# Interface swaps in a nanobody against a DUF86 domain-containing protein

The nanobody covers a mostly helical surface of its target, a DUF86 domain-containing protein, where nonpolar side chains lie among charged ones beside a short loop. All structures and outcomes described here are computed predictions, untested by experiment.

Target sequence: MKNQDIFLIDILDSLEKIEFYAEKGKDSFFQSSLIQDGIIRNLEIIGEATNRLDPSFHSLYPEIDWRGLISLRNILIHQYHRVDLNLIWSFVLKDIPELKEKIQVIHDKQRSSMH

Starting nanobody: QVQLQESGGGLVQAGGSLRLSCAAAGRDAGIFVMGWFRQAPGKEREFVGTMRWLVGSTYYADSVKGRFIISRDNAKNTVYLQMNSLKPEDTAVYYCAAGVLDLTSPSEADYWGQGTQVTVSS

Here is the predicted structure of the unmutated complex.
Amino acid sequence: MKNQDIFLIDILDSLEKIEFYAEKGKDSFFQSSLIQDGIIRNLEIIGEATNRLDPSFHSLYPEIDWRGLISLRNILIHQYHRVDLNLIWSFVLKDIPELKEKIQVIHDKQRSSMH
Amino acid sequence: QVQLQESGGGLVQAGGSLRLSCAAAGRDAGIFVMGWFRQAPGKEREFVGTMRWLVGSTYYADSVKGRFIISRDNAKNTVYLQMNSLKPEDTAVYYCAAGVLDLTSPSEADYWGQGTQVTVSS
């Protein structure tokens, strides 16, 4: 039996880490391979955890493009040398905050239905 | 290779509504933004609205805010444009577009549809 809650927690933890690593701003991100690698690694973790969620769970919450998250991980792993840092920063700036909010809501719903 | 196909255009009276669809055949993992542009006769192609695909965030041109709504169906790889309270100045060919980073100007689009005509009569 798969524990969906564990994978949601992994996603949330990685989202928090990305926001933390990005808090010094765009210039710090583009100047620091440490920050870049930390953000990219956590984007990979999000895709991995997403891939371990059941397909039925993905169907339950269509407001997230779960396939897109898995695909991003696959690009980062297999095409890393061709990854555009502008693309990564675009996700950090424009997608990650809302993704975190939506995953938190989904996690809260799952915790409520487990009672 | 992404192919975009718009549908749903037509003739409508001022104050009416239309819903456009854009099916994205072969949408690859590198497309994270989709949206709509329009071009009236003799004018440049202008931004209408965009959607970031991962979470569905939308952004609209000021001229259409509150009247136009972008939505999507992830399973069908389709984006929609619901156009309400239409005005004669909304008359144009409407183009679906797709891109990677942002999609607020024509130069940011990697893929274009062929366009669908919308005509709003007074």
């Amino acid at each position: 039996m798969k524990n969906q809650d564990i994978f949601l927690i992994d996603i949330l933890d990685s989202l928090e880490k990305i926001e933390f690593y990005a808090e010094k701003g765009k210039d710090s991100f583009f100047q620091s391979s440490l920050i870049q690698d930390g953000i990219i690694r956590n984007l990979e973790i999000i895709g991995e955890a997403t891939n371990r969620l059941d397909p039925s769970f993905h169907s339950l919450y269509p407001e997230i493009d779960w396939r897109g998250l898995i695909s991003l991980r696959n690009i980062l792993i297999h095409q890393y040398h061709r990854v555009d840092l502008n693309l990564i920063w675009s996700f950090v700036l424009k997608d990650i905050p809302e993704l975190k909010e939506k995953i938190q809501v989904i996690h809260d719903k799952q915790r409520s239905s487990m009672h | 290779q992404v192919q975009l196909q718009e549908s749903g255009g037509g003739l409508v009276q001022a104050g009416g509504s239309l819903r456009l669809s854009c099916a994205a055949a072969g949408r690859d993992a590198g497309i994270f933004v989709m949206g709509w542009f329009r071009q009236a006769p003799g004018k440049e192609r202008e931004f209408v609205g965009t959607m970031r695909w991962l979470v569905g965030s939308t952004y609209y041109a000021d001229s259409v805010k509150g009247r136009f709504i972008i939505s999507r169906d992830n399973a069908k790889n389709t984006v929609y444009l619901q156009m309400n309270s239409l005005k004669p100045e909304d008359t144009a060919v409407y183009y679906c577009a797709a891109g990677v980073l942002d999609l607020t100007s024509p130069s940011e689009a990697d893929y274009w549809g062929q366009g669908t005509q919308v005509t709003v009569s007074s």

Numbering is sequential along each chain and follows no antibody scheme. Every swap is in the binder, and each variant is compared with the parent sequence, the best design up to that point.

## V55D

By the model's reckoning, V55D binds far more weakly than the parent sequence. In CDR2, V55 rests against target E98, L99 and K102, whereas the variant has no reliable pose. Aspartate probably sacrifices nonpolar contact while bringing a like charge near target E98.

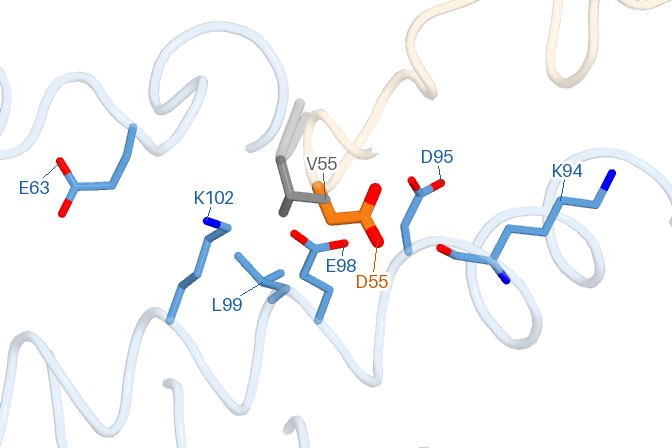
V55D near target E98, L99 and K102, with the old side chain gray, the new one orange and target residues blue. Here and below, any dashes link polar atoms that lie close in one sampled model; the description keeps to bonds found in a majority of the models.

## R52F and D102E

For R52F with D102E, predicted binding is sharply down. R52 in CDR2 hydrogen-bonds to target S90 and forms a salt bridge with target D95, while D102 in CDR3 pairs with target K94. The variant cannot be placed confidently. Phenylalanine lacks arginine's polar chemistry, though this pair does not isolate either swap.

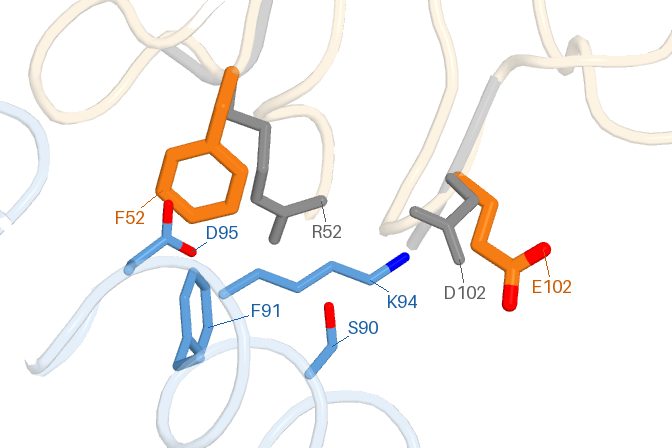
R52F and D102E beside target S90, K94 and D95.

## R52L

Introducing R52L alone is predicted to loosen the binder's grip greatly. No dependable pose emerges, plausibly because leucine occupies space near target S90 and D95 without offering either a polar partner.

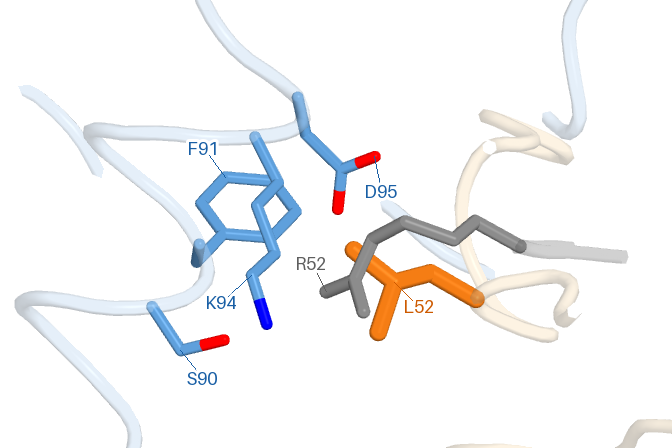
R52L with target S90, F91, K94 and D95.

## I31E

Modeling suggests that I31E costs much of the affinity. I31 in CDR1 has no persistent target contact and the variant's placement is uncertain, so contacts do not explain the loss.

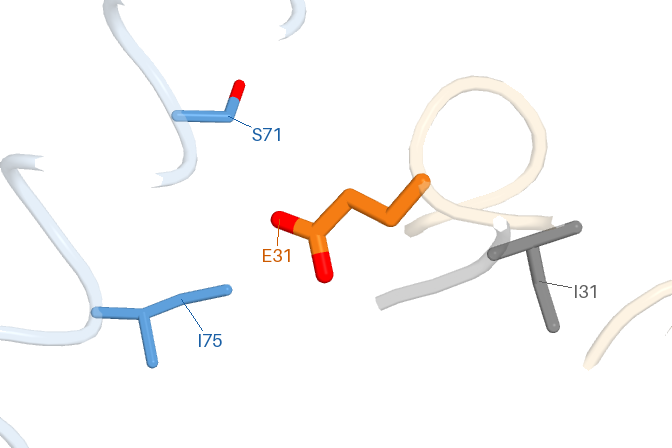
I31E near target S71 and I75.

## R52A and L54I

The model rates R52A with L54I a weaker binder than the parent sequence. A52 still touches target K94 but loses the bonds to target S90 and D95. In CDR2, I54 keeps leucine's contacts, reaches target L99 and adds a backbone hydrogen bond to target D95. The pose shifts, separating binder F32 from target F91 and settling binder I31 and W53 against target S71. These new contacts may partly offset the missing arginine.

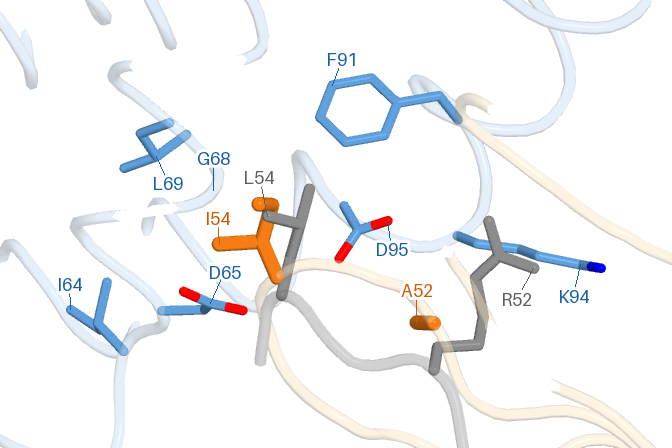
R52A and L54I among target D65, F91, K94 and D95.

## L54V

The prediction for L54V is a steep fall in binding. Valine keeps the backbone hydrogen bond to target D65 and the packing against target L69 and F91, but loses target G68 and D95. Binder R27 also loses its salt bridge to target D65. The shorter side chain seems to underfill this site.

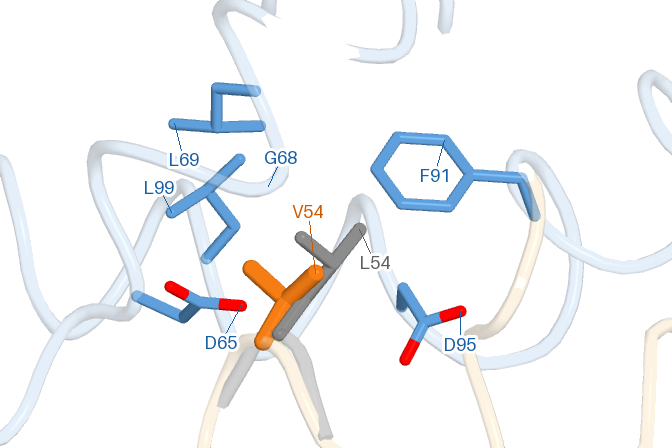
L54V with target G68, L69, F91 and D95.

## G30Y and V55L

Grafting G30Y and V55L onto the parent sequence greatly loosens its modeled grip. In CDR1, where glycine only grazes target I75, tyrosine lies against target I75 and R82 and hydrogen-bonds to target Q79. However, L55 loses valine's contact with target K102, and binder R27 parts from target D65. Which swap is responsible remains unresolved.

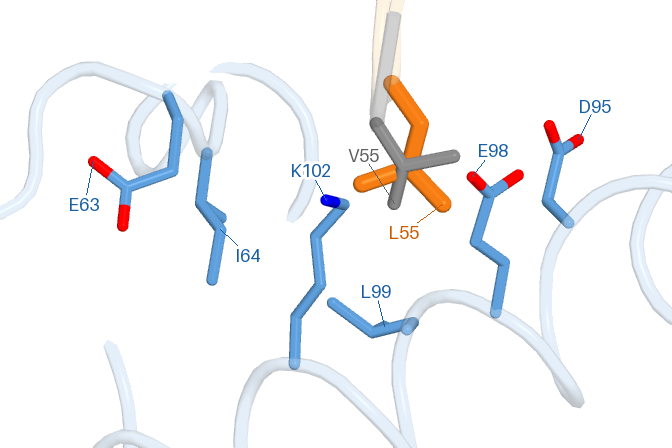
V55L beside target E98, L99 and K102.

## F32I and S57Y

With F32I and S57Y, modeling indicates a large loss of affinity. In the parent sequence, F32 in CDR1 meets target F91, and S57 in CDR2 hydrogen-bonds to target E98. The variant finds no convincing pose, perhaps through lost aromatic packing or the bulk of tyrosine.

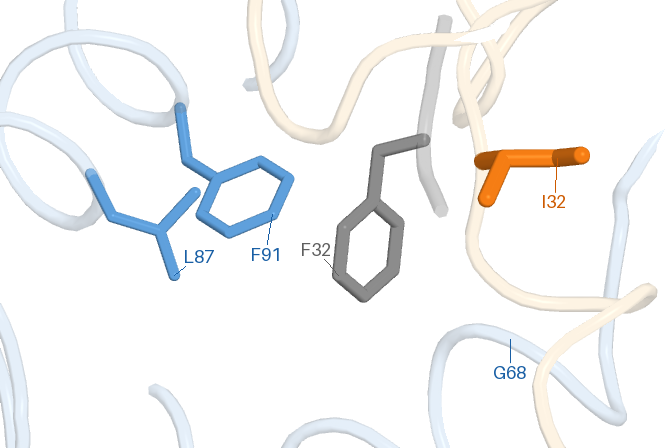
F32I near target G68, L87 and F91.

## L101E

L101E is computed to be a much weaker binder. L101 in CDR3 sits against target N86 and L87, and the variant has no trustworthy placement. A carboxylate is probably a poor neighbor for the target's leucine.

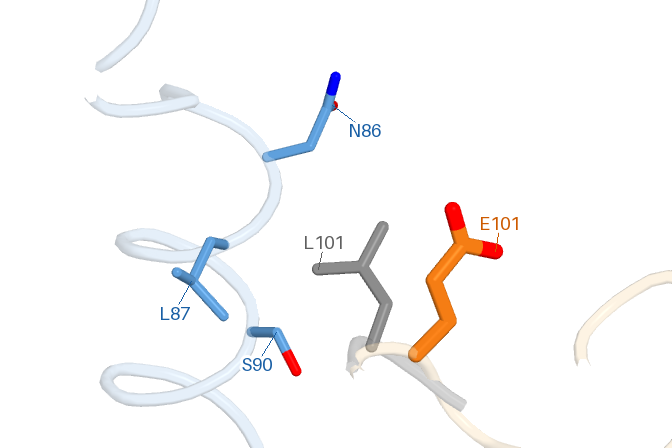
L101E with target N86, L87 and S90.

## F32L and L54F

For F32L with L54F, predicted binding drops steeply. Both original side chains touch target F91, and the new arrangement is unresolved. Removing a ring at binder position 32 may leave a gap, while adding one at 54 may crowd target G68 and L69.

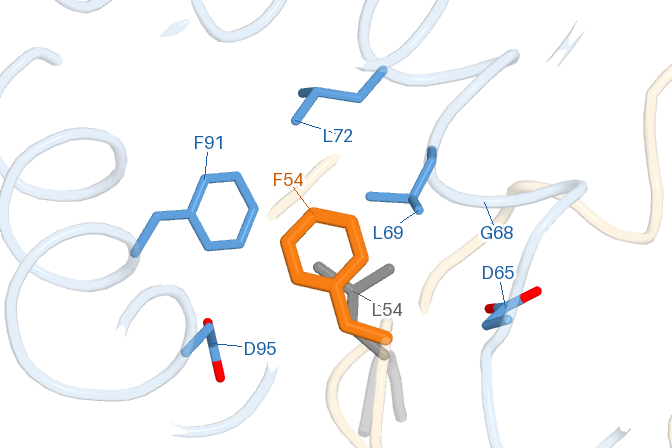
L54F among target G68, L69, L72 and F91.

## D102N

Placing D102N in the parent sequence is expected to weaken its grip. The salt bridge to target K94 dwindles to a glancing contact. Because asparagine is nearly the same size as aspartate, the negative charge appears to be what matters.

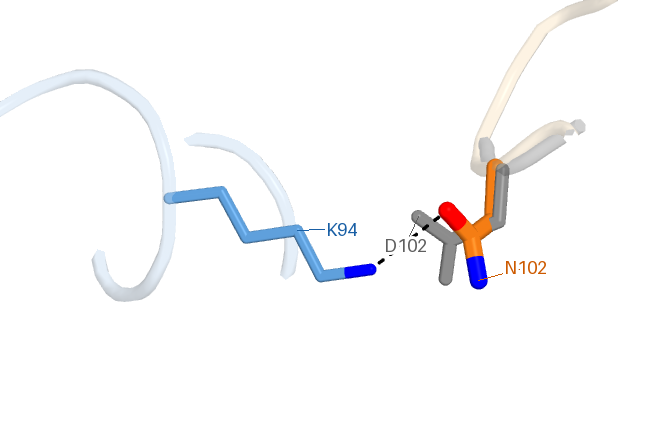
D102N beside target K94.

## S57L

Modeling suggests that the binder gains affinity with S57L. Serine's hydrogen bond to target E98 gives way to packing against the same residue, although binder R52 loses some contact with target D95. Leucine may cover the nonpolar stem of glutamate, which can be worth more than a hydrogen bond in competition with water. S57L enters the parent sequence.

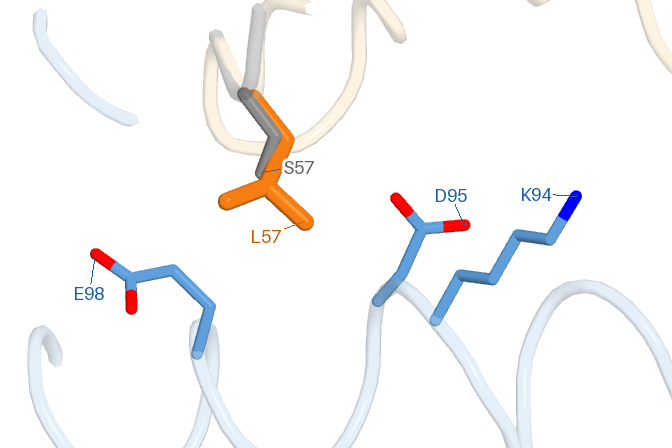
S57L with target K94, D95 and E98.

## G56S and D102E

By the model's estimate, G56S with D102E binds more strongly than the parent sequence. E102 keeps the salt bridge to target K94 and adds a hydrogen bond to target S90, possibly through its longer reach. S56 in CDR2 brushes target E63, where glycine has no lasting contact, and binder L101 trades target N86 for F91. Both swaps are carried forward, with neither isolated as the cause.

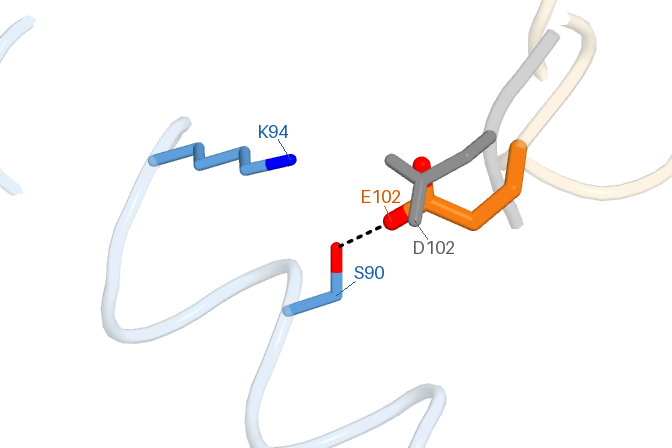
D102E beside target S90 and K94.

## L54Y

The call for L54Y is that predicted binding is far down. Leucine nestles among target G68, L69 and F91, whereas tyrosine yields no credible pose. Its larger, polar-tipped ring probably does not fit.

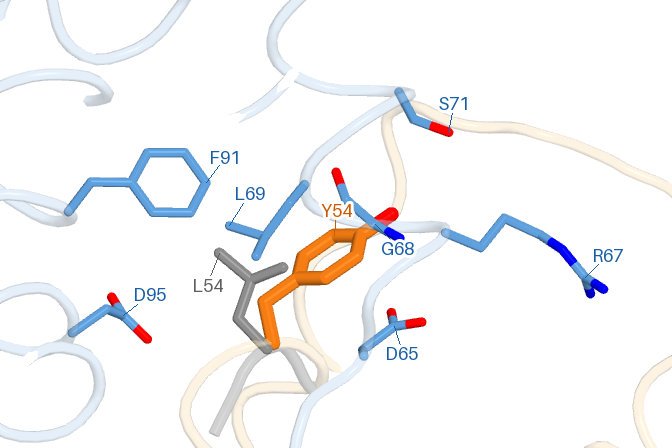
L54Y among target D65, G68, L69 and F91.

## A29D, G30M, V100A and L101I

Adding A29D, G30M, V100A and L101I improves the predicted grip. In CDR1, marginal contacts become packing, with D29 against target I75 and M30 across target I75, R82 and L87. In CDR3, A100 largely withdraws from target L87, while I101 keeps that contact and exchanges target S90 and F91 for N86. Methionine's added coverage may help, but the gain belongs to the whole set, which joins the parent sequence.

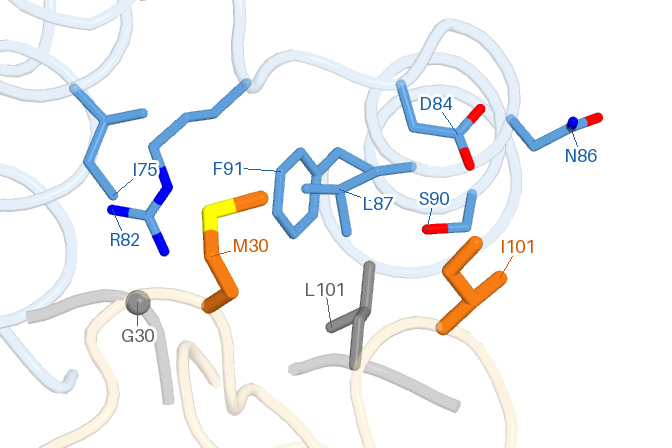
G30M and L101I with target I75, R82, N86 and L87.

## L54Y, V55H, I101L and E102W

Modeling points to a large affinity loss upon L54Y, V55H, I101L and E102W. No reliable complex results. L54Y is already unfavorable alone, histidine alters the packing beside target L99, and tryptophan cannot form the salt bridge to target K94. I101L merely restores an earlier residue.

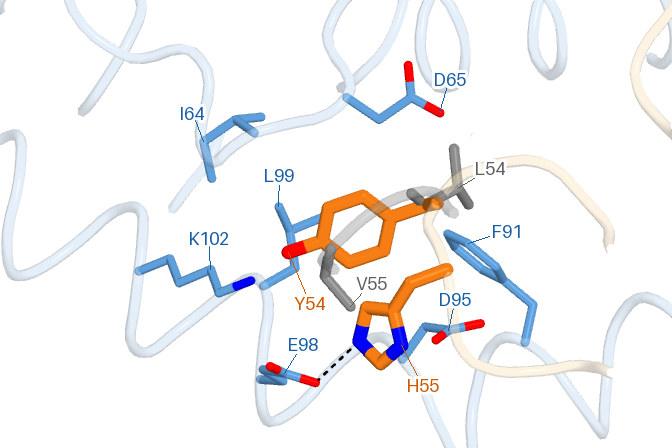
L54Y and V55H near target F91, D95, E98 and L99.

## F32W, L54F, V55D and I101R

The model ranks F32W, L54F, V55D and I101R together far below the parent sequence in binding. The original residues cover target L69, L87, F91 and L99, and the variant's pose is undetermined. Larger rings and new charges probably suit this nonpolar surface poorly.

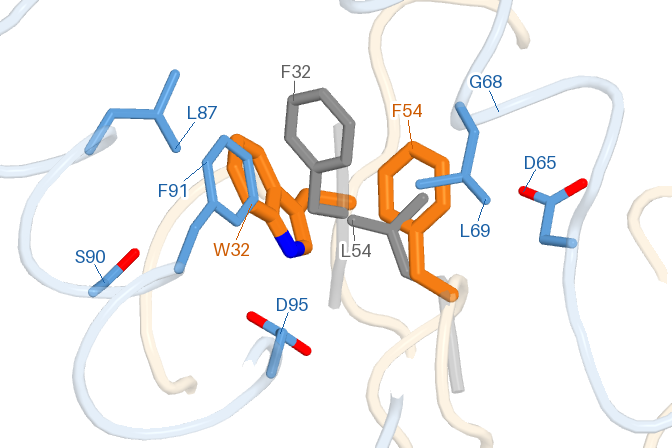
F32W and L54F with target L69, L87 and F91.

## D29S, M30L, L57D and I101L

For D29S, M30L, L57D and I101L, computed binding falls sharply. Without a dependable pose, the reasons are tentative. Serine and leucine may cover less of the target around I75 and R82, and D57 may be repelled by target E98. The parent sequence stands.

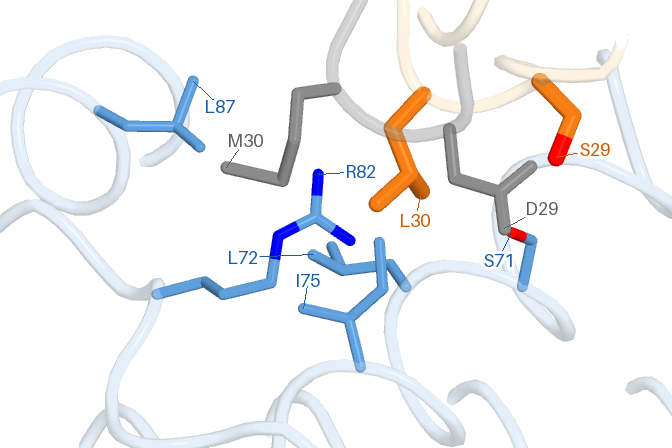
D29S and M30L near target I75, R82 and L87.

## The resulting design

The best design overall carries A29D, G30M, G56S, S57L, V100A, L101I and D102E. It is predicted to bind far better than the starting nanobody, with a confidently modeled interface.

Final sequence: QVQLQESGGGLVQAGGSLRLSCAAAGRDDMIFVMGWFRQAPGKEREFVGTMRWLVSLTYYADSVKGRFIISRDNAKNTVYLQMNSLKPEDTAVYYCAAGAIELTSPSEADYWGQGTQVTVSS

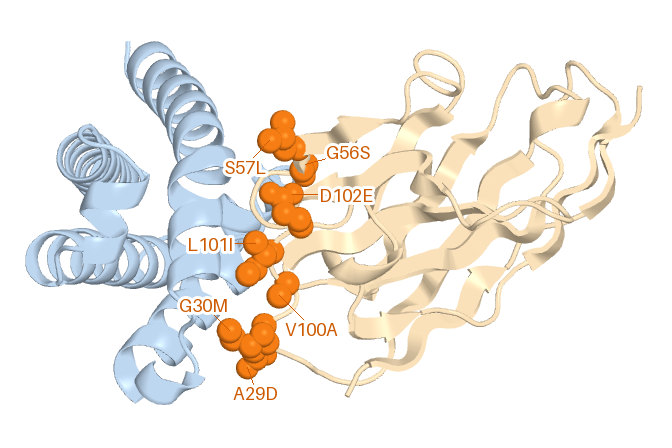
The final complex, with the target pale blue, the binder pale orange and side chains that differ from the start as orange spheres.

## What this target wants from a binder

The predictions favor a CDR2 with arginine at 52 for target S90 and D95, leucine at 54 among target G68, L69 and F91, valine at 55 against target L99, and leucine at 57 near target E98. Binder F32 and an aliphatic residue at 101 cover the patch around target L87 and F91, while an acid at 102 pairs with target K94. Binder D29, M30, S56 and A100 are supported only as parts of combinations. Framework residues R72, N74 and N77 add hydrogen bonds along the target stretch from P62 to R67.

The predictions disfavor acids at binder positions 31, 55 and 101, nonpolar replacements for R52, smaller or aromatic residues at 54, and loss of the charge at 102.